# Fitting a nanobody to an archaeal GIY-YIG protein

The starting design is a nanobody modelled against a GIY-YIG domain-containing protein from Archaeoglobales, possibly just one domain of it.

Target: MVKGRSYILVLKLDRESIVEVGALGKIVFKPGYYLYVGSAKVGVSRICRHFRREKKLKWHIDYLSVVAEPLHAYLFHREECDVAAMLAERFECIPRFGCSDCLCRSHLFYSAKLPTFHAPILRPEDCR

Starting nanobody: EVQLVESGGGLVQAGGSLRLSCVASGITYDIYFMAWYRQPPGNERDWVATIINGRTYYADSVKGRFTVSRDNAKNTLYLQMNSLEPEDTATYYCWDFNNSIWGQGTLVTVSS

Co-folded model of the target and the binder:
Amino acid sequence: MVKGRSYILVLKLDRESIVEVGALGKIVFKPGYYLYVGSAKVGVSRICRHFRREKKLKWHIDYLSVVAEPLHAYLFHREECDVAAMLAERFECIPRFGCSDCLCRSHLFYSAKLPTFHAPILRPEDCR
Amino acid sequence: EVQLVESGGGLVQAGGSLRLSCVASGITYDIYFMAWYRQPPGNERDWVATIINGRTYYADSVKGRFTVSRDNAKNTLYLQMNSLEPEDTATYYCWDFNNSIWGQGTLVTVSS
């Protein structure tokens, strides 16, 4: 079985923001850093899309990225839900965000401090 | 179709140097994101270094000692390892993110 490709997208939110996130409704996001876990089935291009300012709002994360700045992403050779479980041990989550297709509590997490991970990193300048 | 083959591993004394190679085959010039990982005996694979679009990134434990580079004409990724320490002992793997493939690994043993 081919192991999944996944990533953690790190976003910075400078100011408290109220964001309507599709069917989840309005969510109040406190300032700080957000950690979004996604699947990279089609490789780097999927992740690079998050760094573009001009994009259609398709996924829960797209709504958040209107107000929060995507900083960089960490890459993993693990399944998406395994990475989410790892984050859940260290970070507070935003319940039910981005996880309608799985048993995970959330794929979006919060940190007051800029988190780092021991993993390959993808920065906006790498996407050209 | 796509294969990665690591080579250059061996036994080296602490303080020594070694150069690893990862030859890619079956790739059509689309190897933008490659990394070196290592697996110490009895442990999981651990990220070492990354090259993407000519930019390089290193784990803190190898910064200043290891250098990753790529020769596009030969489709080969290199890892130059200097000032080797016994804790660098591991099987070293190259990884291509876009095709989600690994090489079979090359063993590096650093003796004290």

Numbering is sequential along each chain, not by an antibody scheme. The nanobody's F33 (CDR1) and F97 (CDR3) rest against the target's V44 and L75. CDR2 lies along the target's C-terminal stretch around D126, while framework residues Y37, D46 and W47 meet the target between H77 and the H118–P120 loop.

Every structure and change in binding here is computed, with no measurement to confirm it. Each mutant is made from, and compared with, the best design so far: the parent.

## 1. Y57N, F97A, N98L

The nanobody's Y57 touches target I121 and R123 and hydrogen-bonds to D126. Its F97 nestles among target R5, A40, G43, V44 and L75, and its N98 bonds to R5 and V44. How would Y57N, F97A and N98L change the interaction?

They are predicted to weaken it greatly, leaving no reliable pose. Removing two rings and a polar contact probably costs too much at once.

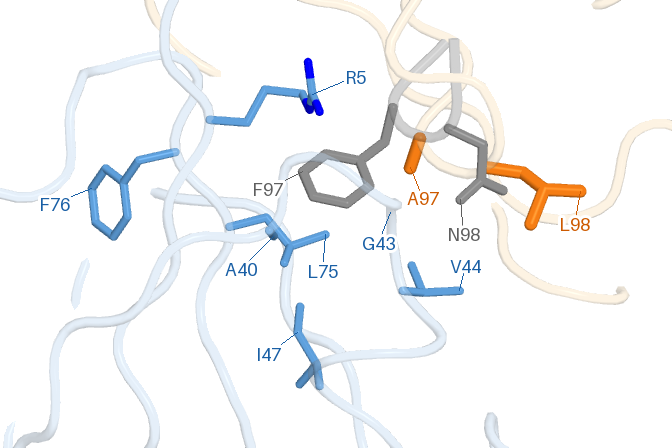
F97A and N98L near target R5, V44 and L75, with old side chains gray, new ones orange and target residues blue. Here and below, any dashes link polar atoms that lie close in one sampled model; only those that persist from model to model count as bonds in the text.

## 2. I52K, R55K, N98H

The nanobody's I52 leans on target D126, R55 forms a salt bridge with it, and N98 bonds to target R5 and V44. Does the I52K, R55K, N98H mutant hold on more tightly?

Seemingly not: its predicted grip loosens sharply, and no convincing pose emerges. Lysine keeps arginine's charge but not its hydrogen-bonding geometry, though any of the edits could be responsible.

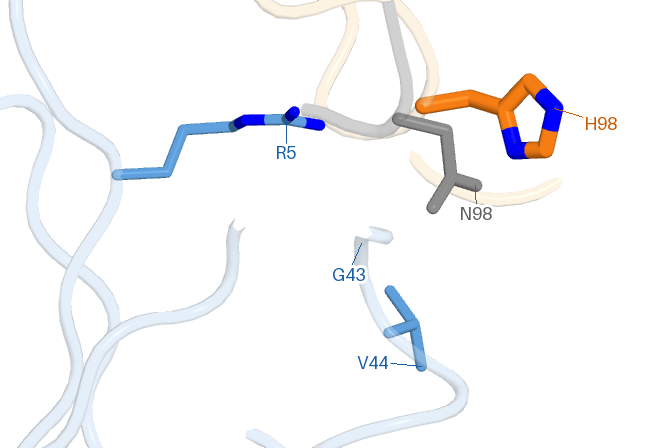
N98H laid onto the parent's pose, beside target R5, G43 and V44.

## 3. F33K, I52V, Y57F

The nanobody's F33 covers target V44, L75, P120 and L122, while I52 and Y57 both reach target D126. Does F33K with I52V and Y57F retain, exceed or fall short of the parent's binding?

It falls far short in the prediction, with no dependable placement. Putting a charge against that hydrophobic patch is a plausible cause.

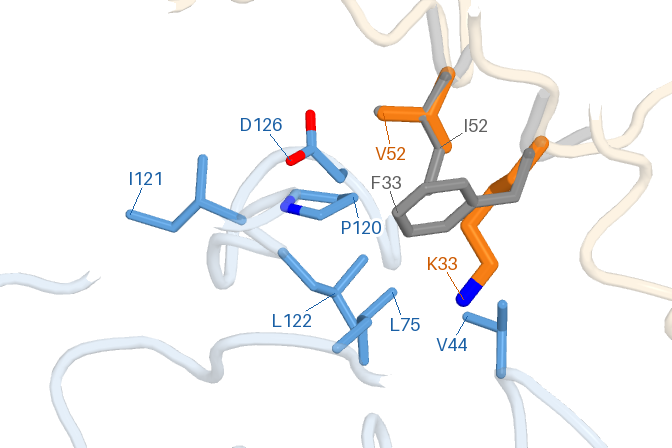
F33K and I52V laid onto the parent's pose, near target V44, L75, L122 and D126.

## 4. I31K, S100G

The nanobody's I31 has no steady contact, and S100 rests on target R5. Do I31K and S100G improve binding?

Yes, predicted binding improves, and this mutant becomes the parent. K31 has no steady partner either, G100 only grazes target M1, V2 and R5, and the nanobody's I52 now also reaches target L122. These contacts don't really explain the gain.

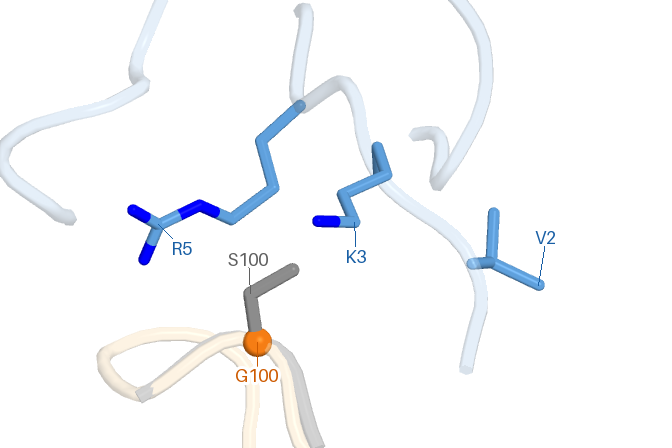
S100G beside target V2, K3 and R5.

## 5. T50W, F97E

The nanobody's T50 brushes target P120, and F97 sits between target R5, V44 and L75. What would T50W and F97E do to the interaction?

They are expected to weaken it greatly. W50 reaches target L75 and P120, and E97 forms a salt bridge with R5, but the pose shifts and the nanobody's D46 loses its bond to target H118. The new contacts apparently cannot pay for the old fit.

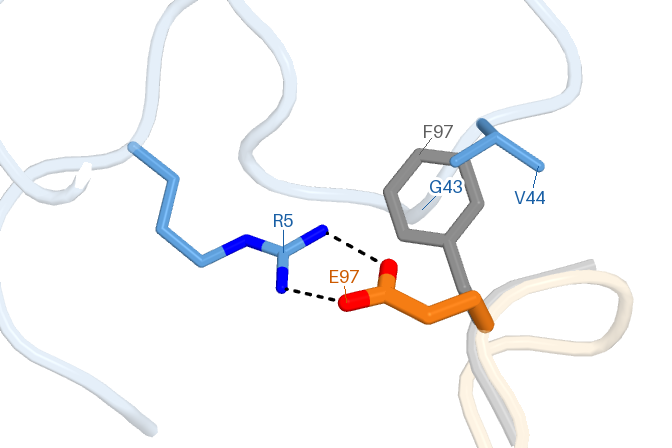
F97E near target R5, G43 and V44, with the parent laid onto the new pose.

## 6. I52R, N99F, I101Y

The nanobody's I52 lies against target L122 and D126, while N99 and I101 only skim target R5 and M1, respectively. Does the I52R, N99F, I101Y mutant grip more tightly?

It seems not: the modelled grip is far looser, and the pose is uncertain. Arginine might pair with target D126, but it may suit neighbouring L122 poorly.

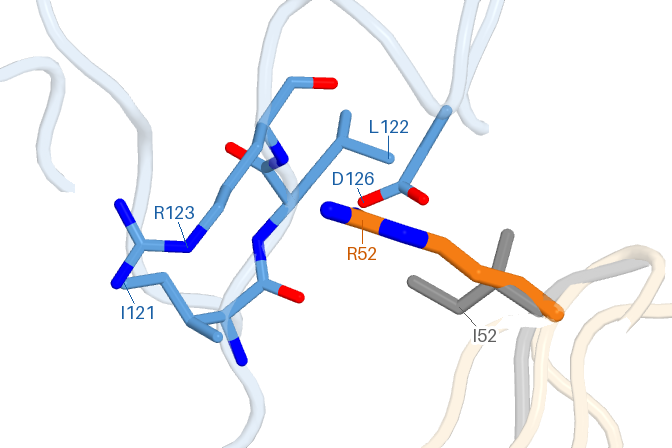
I52R laid onto the parent's pose, near target L122, R123 and D126.

## 7. F33G, N53K, R55G

The nanobody's F33 covers the target's hydrophobic patch, N53 grazes target D126, and R55 pairs with that aspartate. Where do F33G, N53K and R55G leave binding relative to the parent?

Far below it, by prediction, with no trustworthy pose. The glycines remove both a ring and a salt bridge, and may make the loops floppier.

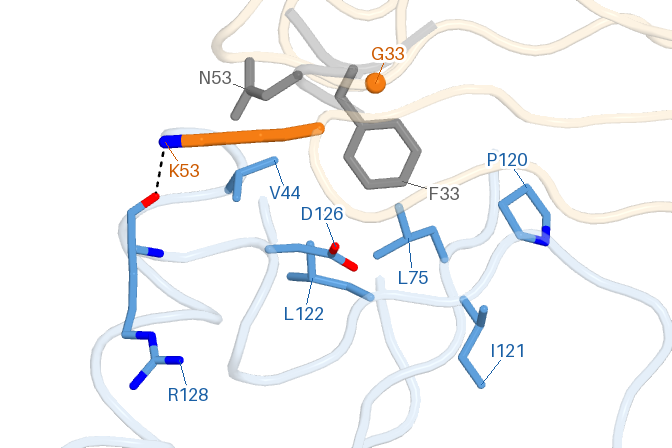
F33G and N53K near target V44, L75, L122 and D126.

## 8. T50I, R55H, F97Y

The nanobody's T50 is just within reach of target P120, R55 pairs with D126, and F97 occupies the pocket by target V44 and L75. Is binding better with T50I, R55H and F97Y?

No, predicted binding declines. I50 packs against target P120 and Y97 bonds to the S6 backbone, but H55 offers D126 only a hydrogen bond. The nanobody's W47 also loses its backbone bond to target H118. The losses probably outweigh the additions.

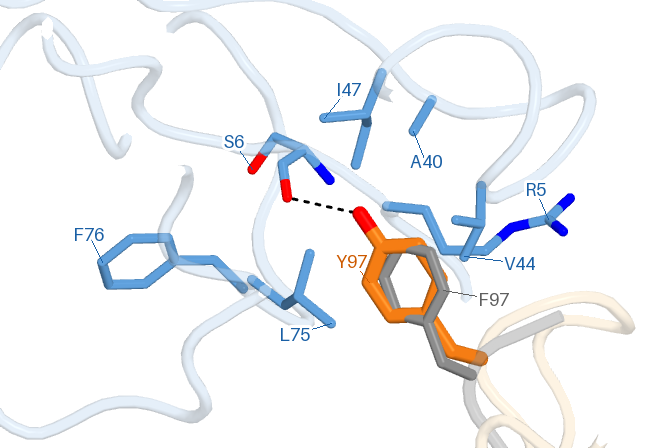
F97Y among target R5, S6, V44, I47 and L75.

## 9. F33I, W95F

The nanobody's F33 spans target V44, L75, P120 and L122, and W95 lies against target H77. How would F33I and W95F affect the interaction?

They would weaken it, the prediction says. I33 keeps only target V44 and L75, while F95 touches H77 and R5. The nanobody's F97 gains target P120 but loses R5, A40 and G43, suggesting that smaller neighbours let it slip.

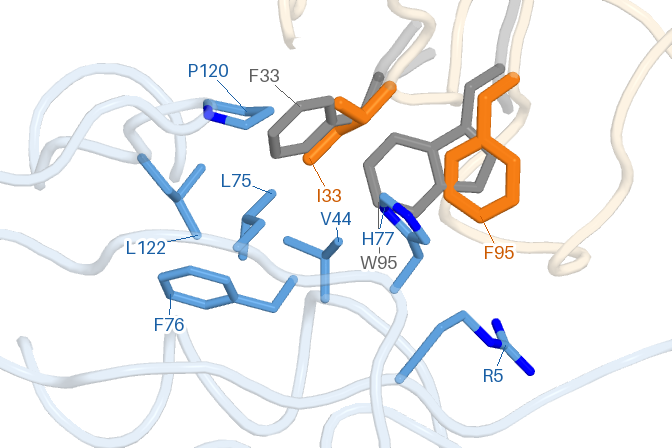
F33I and W95F near target V44, L75, H77 and P120.

## 10. F33V, I52F, Y57W

The nanobody's F33 covers the hydrophobic patch, I52 meets target L122 and D126, and Y57 meets target I121, R123 and D126. Do F33V, I52F and Y57W give a tighter hold?

Apparently not: the predicted hold is much looser. F52 keeps the old contacts, but V33 reaches only target L75 and W57 scarcely meets I121. The nanobody's D46 also leaves target H118. Extra bulk in CDR2 seems no substitute for that coverage.

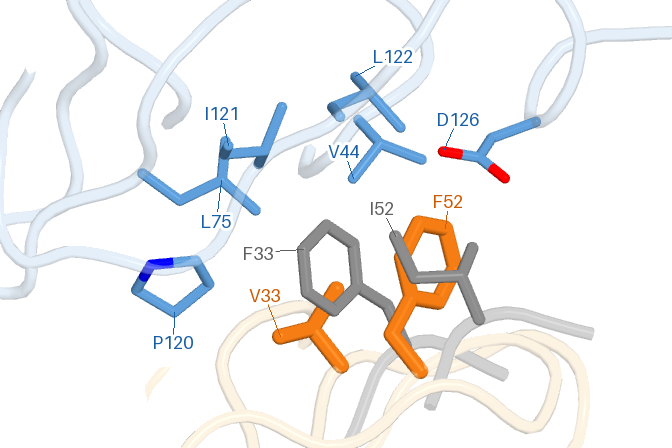
F33V and I52F near target V44, L75, L122 and D126.

## 11. Y57E

The nanobody's Y57 lies along target I121 and R123 and hydrogen-bonds to D126. Does Y57E match, exceed or trail the parent?

It exceeds the parent's predicted binding and is carried forward. E57 still touches target I121 and forms a salt bridge with R123, the likely source of the gain. The nanobody's R55 adds a bond to the target's I121 backbone, though it now sits near the like-charged R123, and F33 loses target L75 and P120.

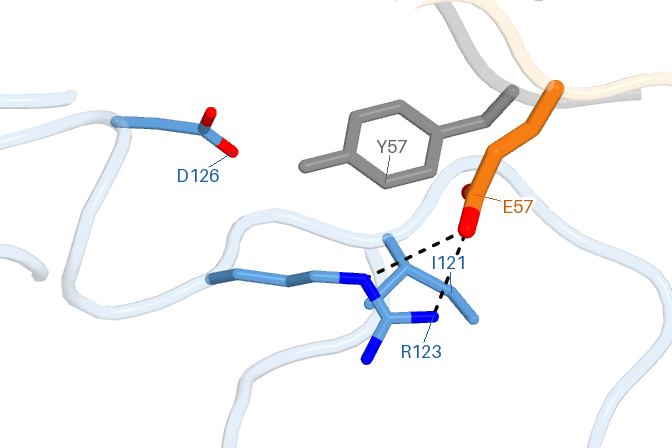
Y57E beside target I121, R123 and D126.

## 12. F33Y, E57Q, N99D

The nanobody's F33 now touches target V44 and L122, E57 pairs with R123, and N99 grazes R5. Do F33Y, E57Q and N99D improve binding?

Yes, computed binding improves, making this the parent. Y33 and D99 keep the old contacts. Q57 trades the salt bridge for hydrogen bonds to the target backbone at A119 and I121, and packs against P120 and I121. Unlike glutamate, glutamine can donate as well as accept, which may suit exposed backbone, but the three edits share the credit.

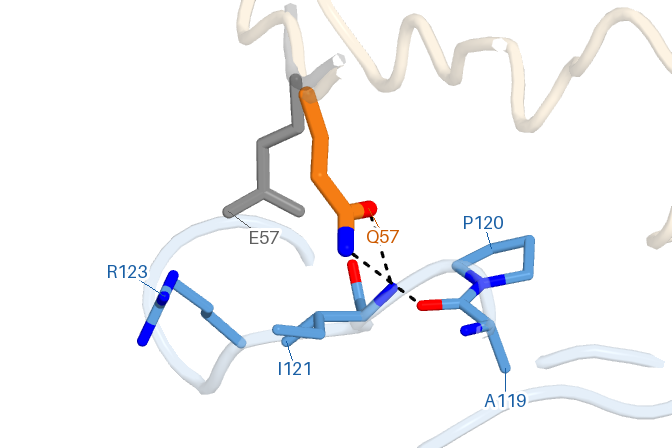
E57Q alongside target A119, P120, I121 and R123.

## 13. Y33K, F97Y

The nanobody's Y33 rests on target V44 and L122, and F97 on target R5, A40, V44, I47 and L75. How would Y33K and F97Y alter the interaction?

They are predicted to weaken it severely, with no settled pose. Both substitutions appeared in earlier losing mutants, and both bring polar groups to a largely hydrophobic surface.

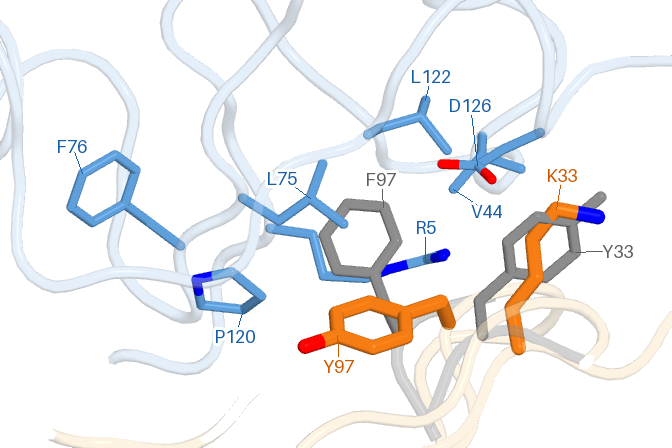
F97Y and Y33K near target R5, V44, L75 and L122.

## 14. A35F, T50V, N98R

The nanobody's A35 brushes target P120 and T50 rests on it, while N98 bonds to target R5 and V44. Does the A35F, T50V, N98R mutant hold on more firmly?

Seemingly not: its predicted grip loosens greatly. F35 reaches target L75 and P120, and V50 keeps P120, but R98 loses V44. The nanobody's W47 and Q57 also lose bonds to target H118 and A119, perhaps because the added ring crowds the interface.

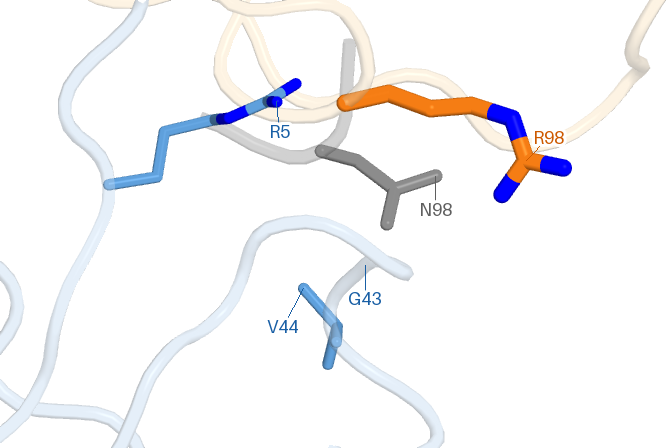
N98R beside target R5, G43 and V44.

## 15. Q57N, F97I, G100N

The nanobody's Q57 bonds to target A119 and I121, F97 fills its pocket, and G100 skims target V2 and R5. Do Q57N, F97I and G100N keep, raise or lower binding?

They lower predicted binding. N100 meets target R5, but N57 hardly reaches the loop. I97 keeps its backbone bond to target R5 yet packs only against L75. Both N57 and I97 are probably too short.

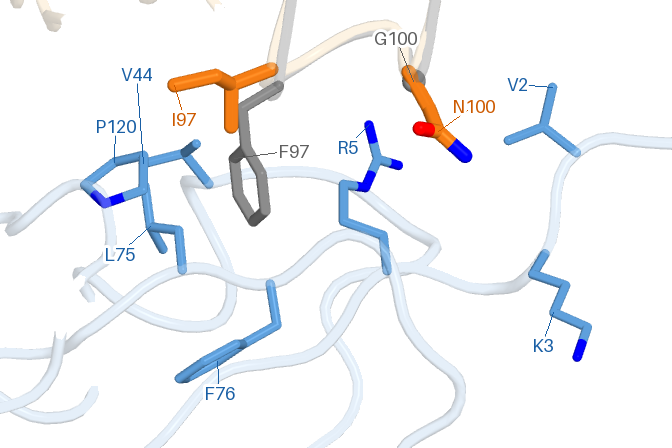
F97I and G100N near target V2, R5, V44 and L75.

## 16. F97L

The nanobody's F97 touches target R5, A40, V44, I47 and L75, and its backbone bonds to R5. Does F97L improve on the parent?

No, predicted binding declines. L97 touches only target L75 and P120, and the backbone bond is gone. As a lone edit, this suggests the pocket needs the ring's size and shape as well as hydrophobicity.

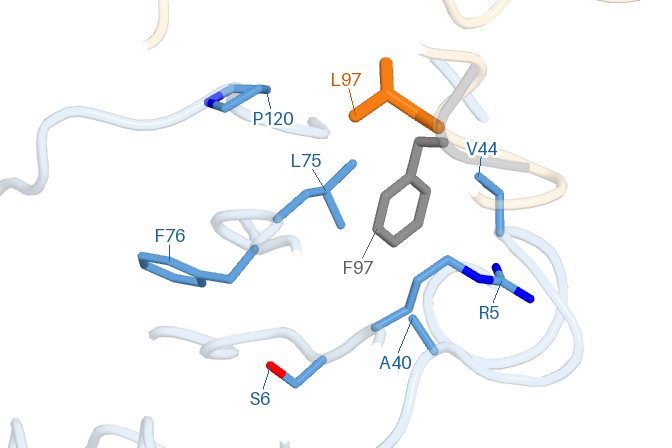
F97L among target R5, A40, V44, L75 and P120.

## What this target wants

The best design is mutant 12, which carries I31K, F33Y, Y57Q, N99D and S100G. It is predicted to bind far better than the start, with a confidently modelled interface.

Final nanobody: EVQLVESGGGLVQAGGSLRLSCVASGITYDKYYMAWYRQPPGNERDWVATIINGRTQYADSVKGRFTVSRDNAKNTLYLQMNSLEPEDTATYYCWDFNDGIWGQGTLVTVSS

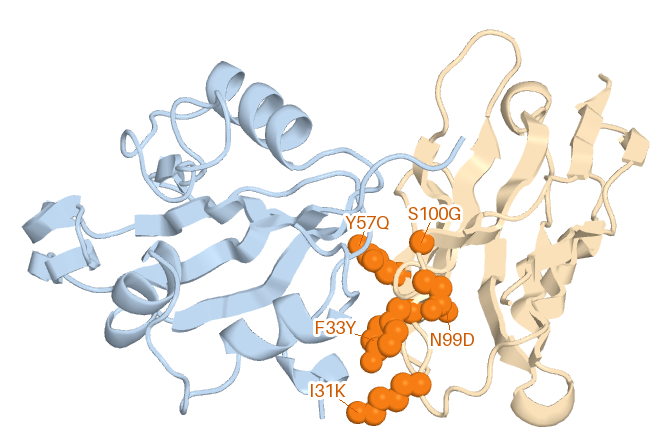
The final complex, with the target pale blue, the nanobody pale orange and side chains that differ from the start as orange spheres.

The predictions favor phenylalanine at nanobody position 97, against target A40, V44, I47 and L75, and an aromatic ring at 33, over target V44 and L122. Beside F97, the nanobody's N98 bonds to target R5 and V44.

In CDR2, they favor a long polar side chain at 57: glutamate for target R123 or, in the best design, glutamine for the A119–I121 backbone. The nanobody's R55 pairs with target D126, and I52 rests on L122. Its Y37, D46, W47 and W95 complete the interface around target H77 and H118–P120, and K31 bonds to the target's R128 backbone in the final model.

The predictions argue against small or charged residues at nanobody positions 33 and 97, positive charge at 52, extra bulk at 35 or 50, and replacing R55 or N98. Most of these were tried only in combination, so the evidence is firmest for positions 57 and 97.